The target is a stretch of mitochondrial tyrosine–tRNA ligase from an arthropod, the enzyme that attaches tyrosine to its tRNA. The binder is a nanobody, and both chains are numbered sequentially, without an antibody numbering scheme.

Target: MSSEELEHIFKSASSASLMLNPGTSILKMAMDAGCFIDENDARRIITAGGFYVNLCRVNNPDLVLIPGAHVLPSGISVLRVGKKNYYLIKWMQ

Starting nanobody: QVQLVESGGGLVQAGGSLRLSCAASGSITSILSVGWYRQAPGKQRELVATIILEIKLEYADSVKGRFTISRDNAKNTVYLQMNSLKPEDTAVYYCRHRLLEDLKPVSYWGQGTQVTVSS

A model of the two together, with the target as the first chain:
């Protein structure tokens, strides 16, 4: 991924502020960030390998978020559905 | 507001090394990328090295294997270690931070530091 591609992605991505609660799952994060409208679709797509957190595929929708891996040290996450649909989270403390 | 201050530039002989530092002051949160750019006289500013989303490193082809970008989170400082310097590396080097502020990307730039590599 090039710096120019990043600039384009960040301009077009949906962004949301979310509270990080203990025990939050991949699925809950994806739904709260607006990645999916329907929870059954979210589970199916995540399980099938169509979901990425911080550039890494995650296929277990029930996995509890791991700090550092799923929440970057500076307090953001970058989510992708499929090839092109990016979502940014600013985590509130 | 974020302020960026570069240091570590100077005059060095070809084959030598320099380490640039970019100290950031202010609230440094929600980092999209940090990096170094350079501009030689009469040329366009170009990307040298960047850390994207705190996890992915990207280098210009001309510096791969010679330059290393790194960040010290505790000091809010980004470094560029420059080894095996060539006269073609002569330029003003600029630090850039891209942050997510109010859910929008915002860029901050340093003032630049001169690197001059003599033959």
């Amino acid at each position: 991924m090039s710096s120019e591609e990043l600039e384009h992605i960040f301009k077009s991505a949906s962004s949301a502020s979310l509270m990080l609660n203990p025990g939050t799952s991949i699925l809950k994060m994806a739904m709260d960030a607006g990645c999916f409208i329907d929870e059954n679709d979210a589970r199916r797509i995540i399980t099938a390998g169509g979901f990425y957190v911080n550039l890494c595929r995650v296929n277990n929708p029930d996995l509890v978020l791991i700090p550092g891996a799923h929440v970057l040290p500076s307090g953001i996450s970058v989510l992708r559905v499929g090839k092109k649909n990016y979502y940014l989270i600013k985590w509130m403390q | 507001q974020v302020q960026l201050v570069e240091s570590g530039g100077g005059l060095v002989q070809a084959g030598g090394s320099l380490r640039l530092s970019c100290a950031a002051s202010g609230s440094i949160t929600s980092i999209l990328s940090v990096g170094w750019y350079r501009q030689a006289p009469g040329k366009q500013r170009e990307l040298v090295a960047t850390i994207i989303l705190e996890i992915k490193l990207e280098y210009a082809d001309s510096v791969k294997g010679r330059f290393t970008i790194s960040r010290d989170n505790a000091k809010n400082t980004v470094y560029l270690q420059m080894n095996s310097l060539k006269p073609e590396d002569t330029a003003v080097y600029y630090c850039r931070h891209r942050l997510l502020e109010d859910l929008k990307p915002v860029s901050y730039w340093g003032q630049g530091t001169q690197v001059t590599v003599s033959s």

The target's site spans a helix (Ser3, Leu6, Glu7, Phe10, Lys11), strands (Ser15 to Ser17, Ile76, Val78, Leu88, Lys90) and loops (Met1, Ser2, Asn54, Leu55, Leu72 to Ser74). All structures and binding outcomes here are computed predictions, not measurements. Each trial changes the parent sequence, the best nanobody so far, and is judged against it.

## Trial 1

If Leu53Ile/Ser107Asp were made, binding would probably improve, so this becomes the parent sequence. In CDR2, Ile53 keeps leucine's contacts with target Phe10, Leu55 and Val78, while binder Ile55 shifts from target Leu55 to Leu72. The β-branched side chain may suit this hydrophobic patch. Position 107 in CDR3 has no steady contact before or after, but neither change is tested alone.

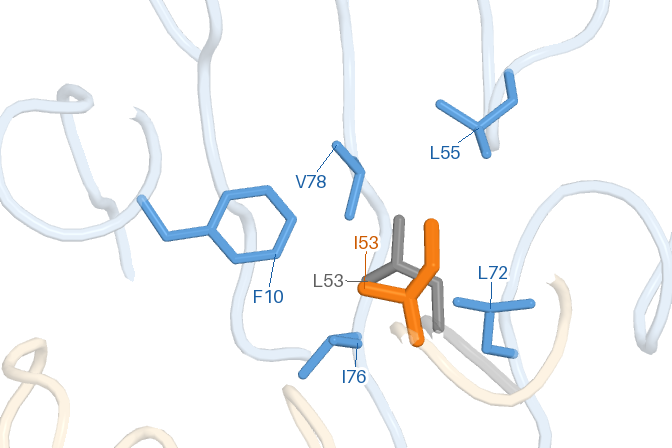
Leu53Ile near target Phe10, Leu55, Leu72 and Val78, with the old side chain gray, the new one orange and target residues blue. Dashes in these pictures mark polar contacts in a single prediction; the text follows the consensus of the predictions, so the two can differ.

## Trial 2

As for Ser30Asn/Glu58Phe, predicted binding ends up about the same, and the parent stays. Asn30 in CDR1 preserves the backbone hydrogen bond to target Ser74, trading a bond to Lys90 for others to the Ser74 and Gly75 backbone. Phe58 in CDR2 still lies against target Ser2 and Ser3 but lacks glutamate's hydrogen bonds.

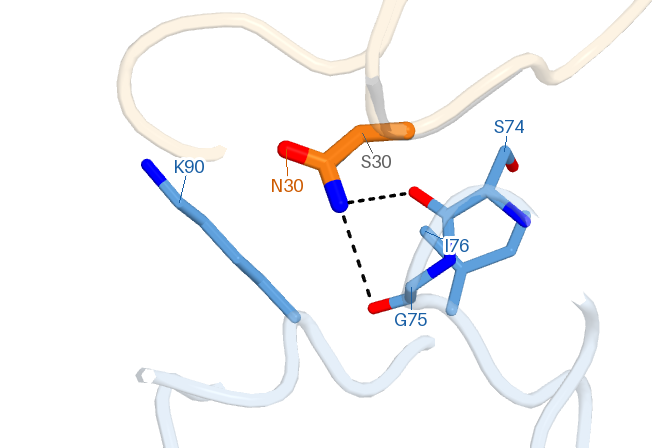
Ser30Asn beside target Ser74, Gly75, Ile76 and Lys90.

## Trial 3

With Thr29Ser/Ser33Met/Glu58Ile, modelled binding is essentially unaffected, and nothing is kept. Binder position 29 only grazes the target either way. Met33 in CDR1 gives up serine's hydrogen bond to target Glu7, which binder Tyr37 now bonds instead. Ile58 moves from target Ser2 and Ser3 to Met1.

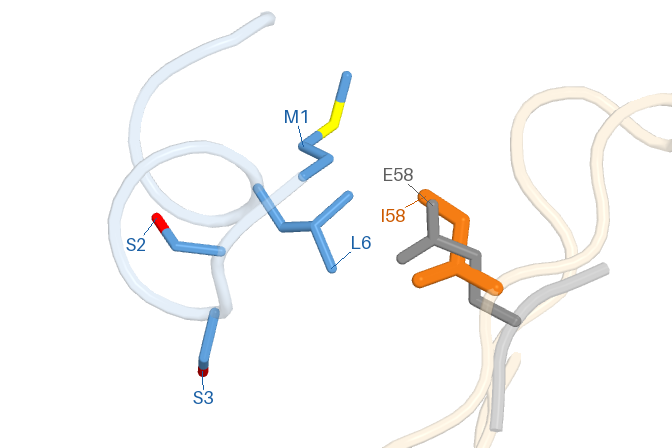
Glu58Ile with target Met1, Ser2, Ser3 and Leu6.

## Trial 4

If Ser30Gly/Glu54Asp/Ile55Arg is tested, it should come out behind the parent sequence. Gly30 cannot hydrogen-bond to target Lys90. In CDR2, Asp54 loses glutamate's bonds to target Ser74, perhaps through shorter reach, and Arg55 leaves target Asn54 and Leu72 for the Gly68 backbone. Any of these losses could contribute.

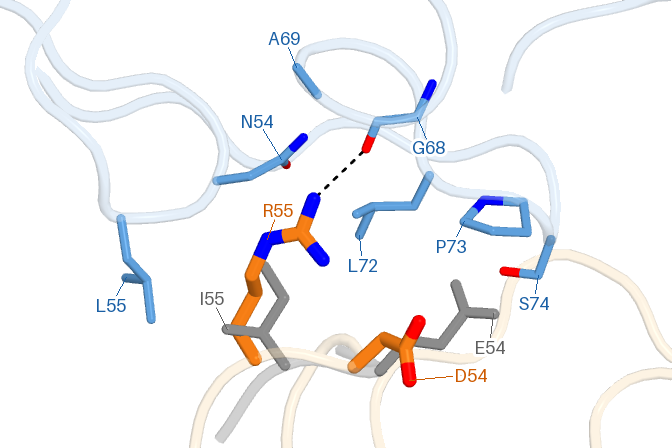
Ile55Arg and Glu54Asp near target Asn54, Gly68, Leu72, Pro73 and Ser74.

## Trial 5

Within the binder, Ser33Ala/Arg98Leu does not appreciably alter predicted affinity and is set aside. Target Glu7 loses a hydrogen bond from Ser33 and a salt bridge from Arg98 in CDR3. Removing the arginine also takes one positive charge away from target Lys11, which may compensate.

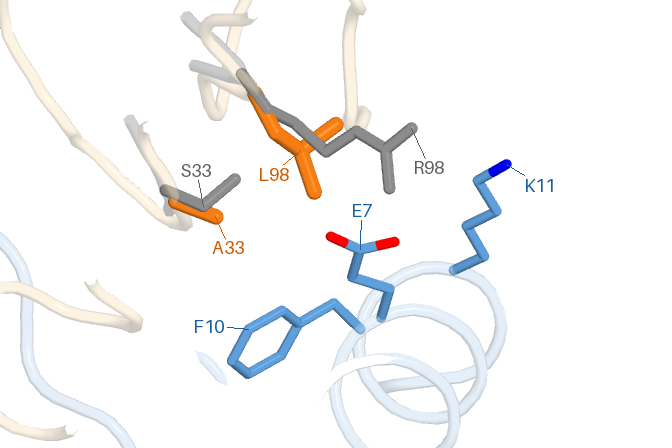
Arg98Leu and Ser33Ala facing target Glu7, Phe10 and Lys11.

## Trial 6

The Ser30Pro/Glu58Leu change is predicted to hurt binding. Proline, which has no backbone NH and restricts the loop, loses serine's hydrogen bonds to target Ser74 and Lys90. Neighbouring binder Ile31 also lets go of Ser74, and Leu58 only brushes the target's N-terminus. Since other hydrophobic residues were tolerated at 58, proline is the likelier cause.

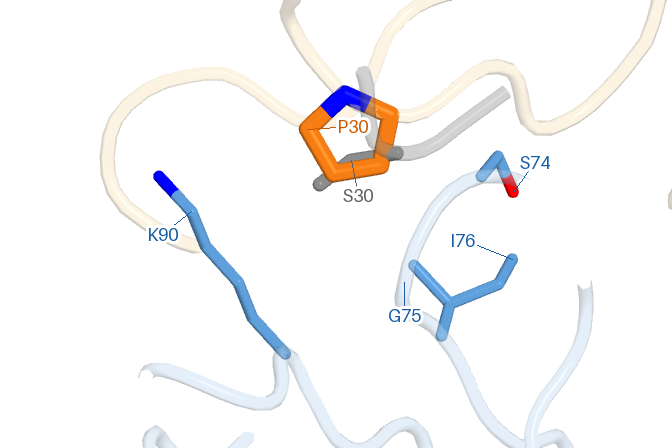
Ser30Pro beside target Ser74, Gly75, Ile76 and Lys90.

## Trial 7

If Ser30Thr/Leu32Val/Glu58Asp were made, binding would probably be severely compromised. Thr30 still bonds to target Lys90, but both it and binder Ile31 lose their backbone bonds to Ser74. The shorter Val32 no longer reaches target Phe10. Asp58 retains the bonds to target Ser3, so the trouble seems to lie in CDR1.

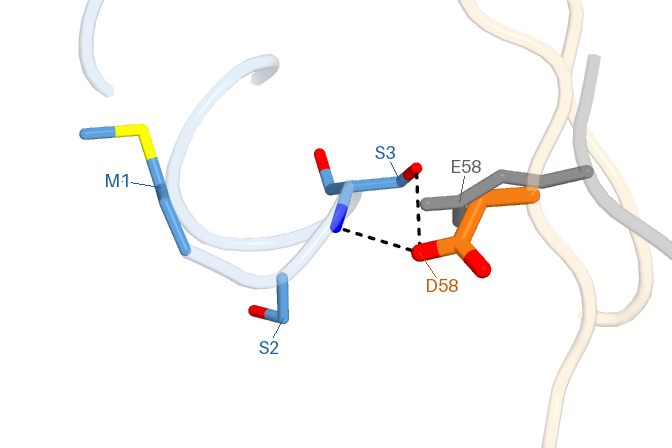
Glu58Asp next to target Met1, Ser2 and Ser3.

## Trial 8

As for Ser33Met/Glu58Ile/Arg98Leu, the binder is expected to bind better, and this becomes the parent sequence. Met33 replaces a hydrogen bond to target Glu7 with packing against Glu7 and Phe10. Leu98 gives up the Glu7 salt bridge but removes a like charge near target Lys11, and Ile58 rests on target Ser3 without hydrogen bonds.

Each change appeared earlier in a neutral trial, so the combination seems to matter. Possibly methionine settles against Phe10 only once the arginine is gone.

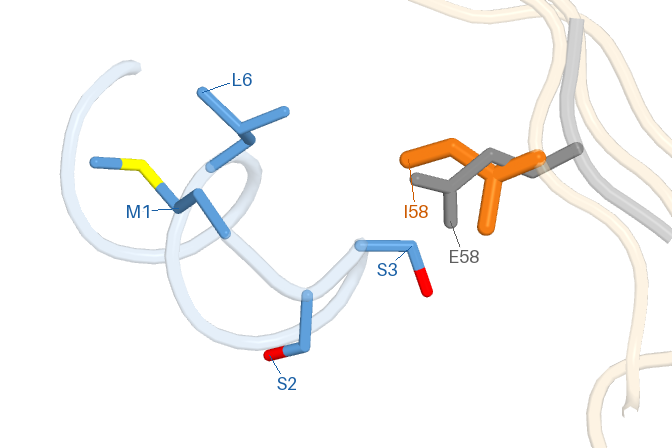
Glu58Ile with target Met1, Ser2, Ser3 and Leu6.

## Trial 9

With Thr29Ser/Val34Glu, predicted binding holds steady, and the parent stays. Both positions are in CDR1. Residue 29 only skims target Ser74 and Lys90, and residue 34 makes no lasting contact as valine or glutamate.

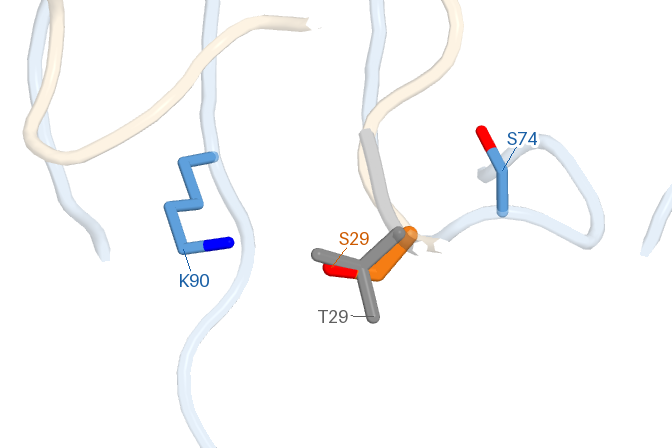
Thr29Ser near target Ser74 and Lys90.

## Trial 10

If Val34Glu/Lys56Leu is tested, it should come out ahead, and it becomes the parent sequence. Glu34 again has no steady contact. In CDR2, Leu56 packs against target Leu55 as lysine did, so the contacts alone do not explain the gain. An uncharged side chain plausibly suits that leucine better, and the neutral result with Glu34 in trial 9 points toward Leu56.

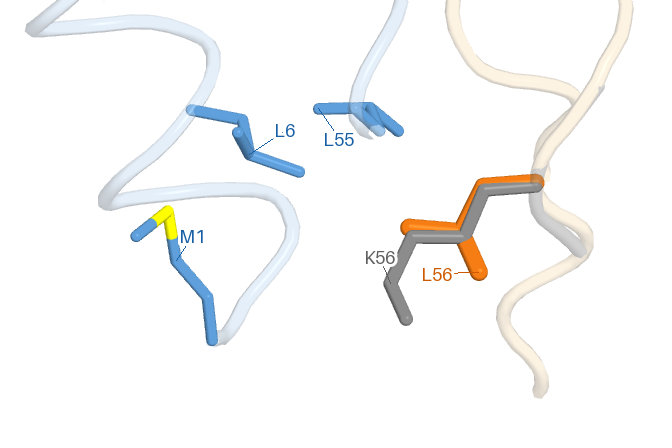
Lys56Leu near target Met1, Leu6 and Leu55.

## Trial 11

Within the binder, Ile31Arg/Leu32Ile sharply decreases predicted affinity. Arg31 keeps isoleucine's contacts with target Ser74, while Ile32 holds target Phe10 but loses Leu88. Binder Met33 also leaves Phe10, and binder Ile53 leaves target Asn54 and Leu72. As in trial 7, β-branching at 32 may fit poorly, though it is never tested alone.

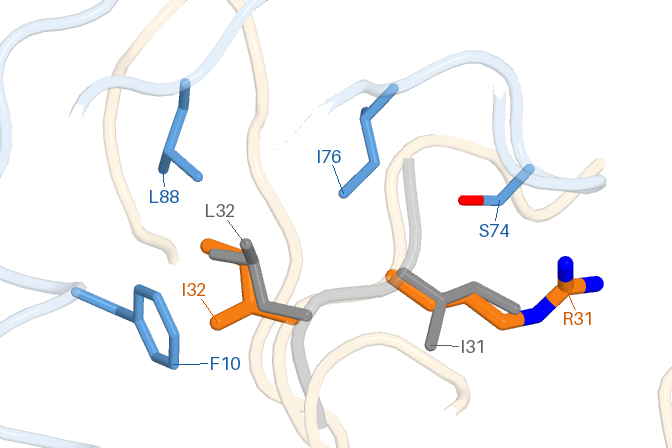
Ile31Arg and Leu32Ile among target Phe10, Ser74, Ile76 and Leu88.

## Trial 12

The Met33Gln/Ile53Leu change greatly hurts modelled binding. Polar Gln33 abandons target Glu7 and Phe10 to hydrogen-bond with Ser3. Leu53 keeps the hydrophobic contacts but loses target Asn54, and binder Ile55 slips off target Leu72. The new hydrogen bond apparently cannot replace the lost packing.

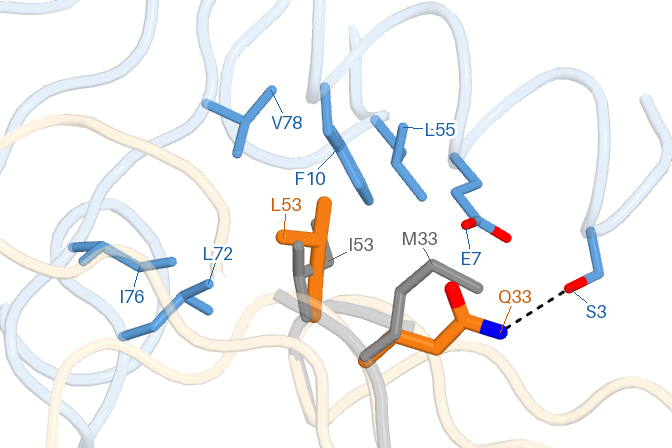
Ile53Leu and Met33Gln with target Ser3, Glu7, Phe10, Leu55 and Leu72.

## Trial 13

If Met33Ser/Ile53Leu were made, binding would probably be much weaker. Ser33 regains its hydrogen bond to target Glu7 but lacks methionine's contact with Phe10. Leu53 again misses target Asn54, and binder Ile52 loses target Leu6. Both are starting residues, yet they appear poorly suited to the present parent.

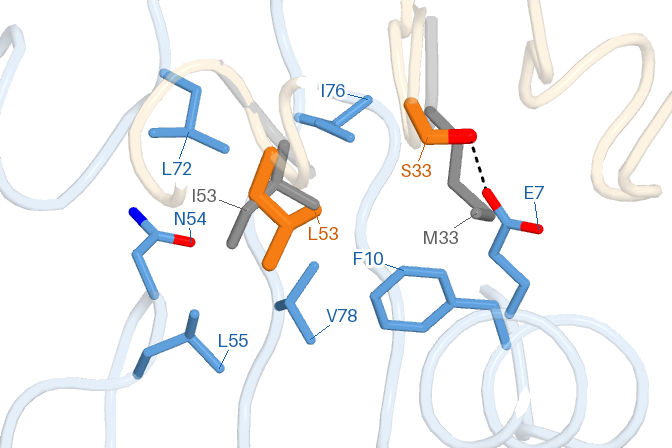
Ile53Leu and Met33Ser with target Glu7, Phe10, Asn54 and Leu55.

## Trial 14

As for Arg96Ile/Leu98Tyr, predicted binding ends up far worse. In CDR3, Ile96 forfeits the salt bridge to target Glu7, and binder Asp107 loses the one it has by now formed with target Lys11. The larger Tyr98 adds Glu7 to its Phe10 contact and may crowd binder Met33, which comes away from Phe10.

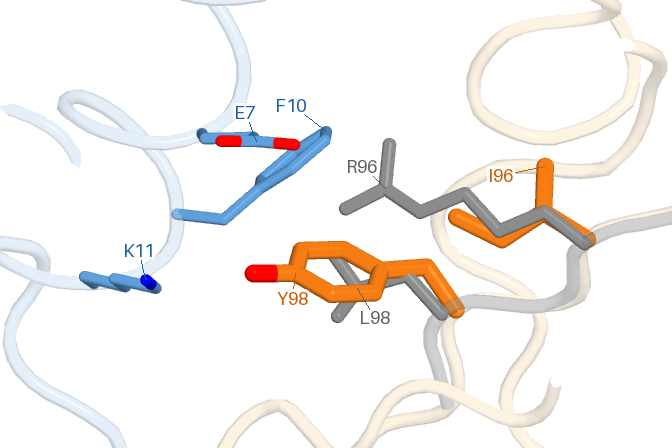
Leu98Tyr and Arg96Ile facing target Glu7, Phe10 and Lys11.

## Trial 15

With Met33Ala/Leu56Ser, modelled binding suffers. Ala33 no longer reaches target Glu7 or Phe10, and Ser56 hardly meets target Leu55. Both changes remove nonpolar surface, and their shares of the loss cannot be separated.

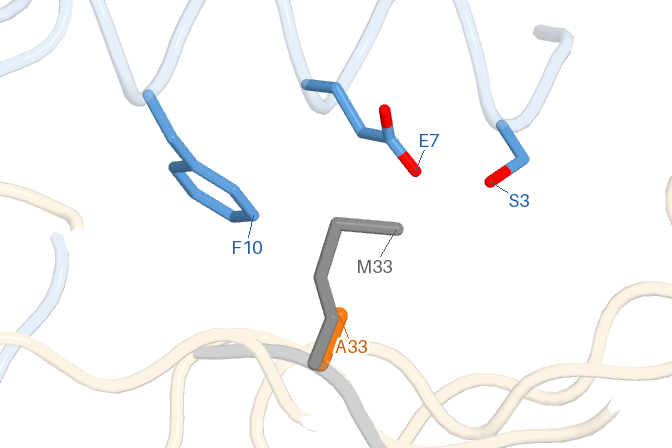
Met33Ala near target Ser3, Glu7 and Phe10.

## Trial 16

If Glu54Gln/Arg96Asp/Asp107Asn is tested, it should fall behind the parent sequence. Gln54 loses hold of target Pro73 and Ser74 despite matching glutamate's length, hinting that the carboxylate matters. Asp96 turns a salt bridge with target Glu7 into a likely repulsion. Asn107 exchanges its salt bridge with target Lys11 for hydrogen bonds to Glu7 and Lys11.

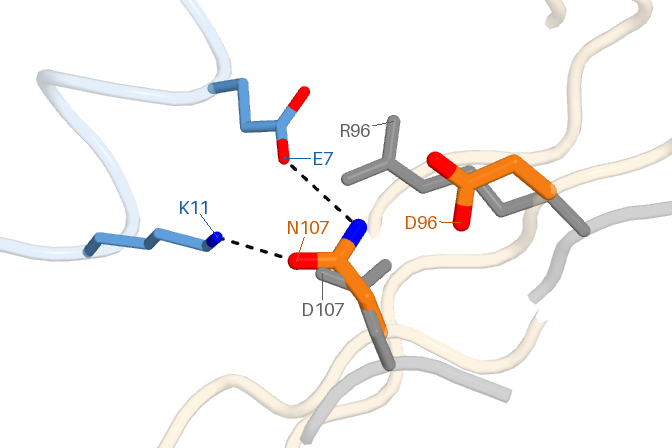
Asp107Asn and Arg96Asp opposite target Glu7 and Lys11.

## Trial 17

Within the binder, Ile31Asp/Glu54Ile/Ile58Gly greatly decreases predicted affinity. Asp31 loses the backbone bond and packing at target Ser74. Ile54 still touches target Pro73 but has no side-chain group to bond with Ser74, and Gly58 leaves target Ser3. Loosening Ser74 from both CDR1 and CDR2 is a plausible cause.

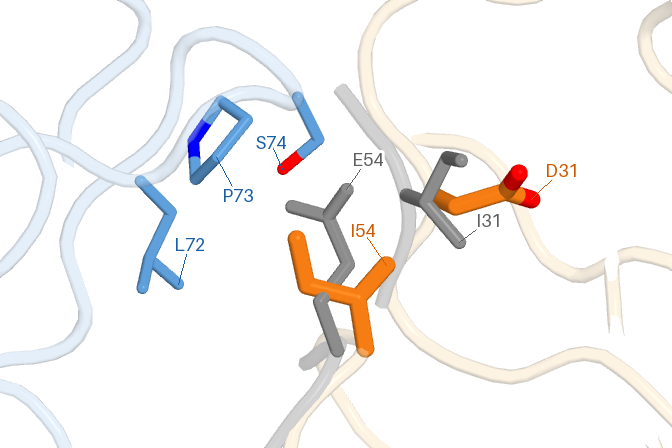
Glu54Ile and Ile31Asp around target Leu72, Pro73 and Ser74.

## Trial 18

The Ile53Leu/Leu56Lys change is predicted to hurt binding. Leu53 loses target Asn54, binder Ile55 loses target Leu72, and Lys56 returns a charge to the contact with target Leu55. The drop is smaller than in trials 12 and 13, which share Leu53 but replace Met33, suggesting that methionine contributes in its own right.

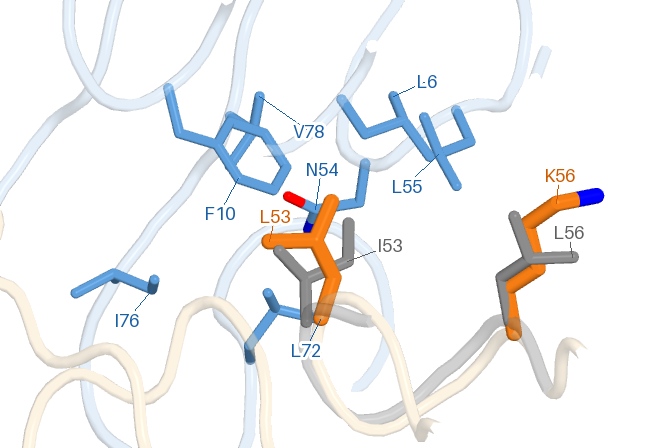
Ile53Leu and Leu56Lys with target Leu6, Phe10, Asn54, Leu55 and Leu72.

## The resulting design

The best design comes from trial 10 and carries Ser33Met/Val34Glu/Leu53Ile/Lys56Leu/Glu58Ile/Arg98Leu/Ser107Asp. Its interface is modelled with confidence, and it is predicted to bind far better than the starting nanobody.

Final nanobody: QVQLVESGGGLVQAGGSLRLSCAASGSITSILMEGWYRQAPGKQRELVATIIIEILLIYADSVKGRFTISRDNAKNTVYLQMNSLKPEDTAVYYCRHLLLEDLKPVDYWGQGTQVTVSS

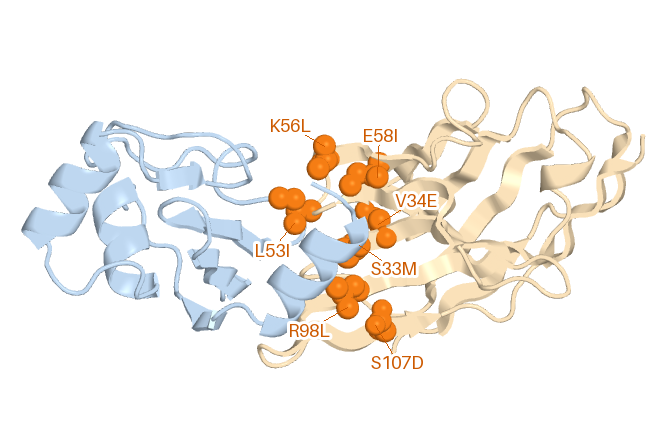
The whole final complex, with the target pale blue, the binder pale orange and side chains that differ from the start as orange spheres.

## What this target wants

Most changes were tried in groups, so preferences at single positions are inferences. The predictions favor a nonpolar cluster around target Phe10, built from binder Leu32, Met33, Ile52, Ile53 and Leu98. Binder Ile53, Ile55 and Leu56 extend it over the patch containing target Leu55 and Leu72.

Polar contacts flank this core. The predictions favor holding target Ser74 through the backbone of binder residues 30 and 31 and the side chain of Glu54. They also favor opposite charges along the target helix, with binder Arg96 facing Glu7 and Asp107 facing Lys11. Binder positions 29 and 34 look tolerant, and 58 does not seem to need hydrogen bonds.

The predictions argue against proline or threonine at binder position 30, β-branched residues at 32, and small or polar replacements for Met33 once Leu98 is present. They likewise disfavor returning to leucine at 53, putting polar residues at 56, and giving up Glu54 or Arg96.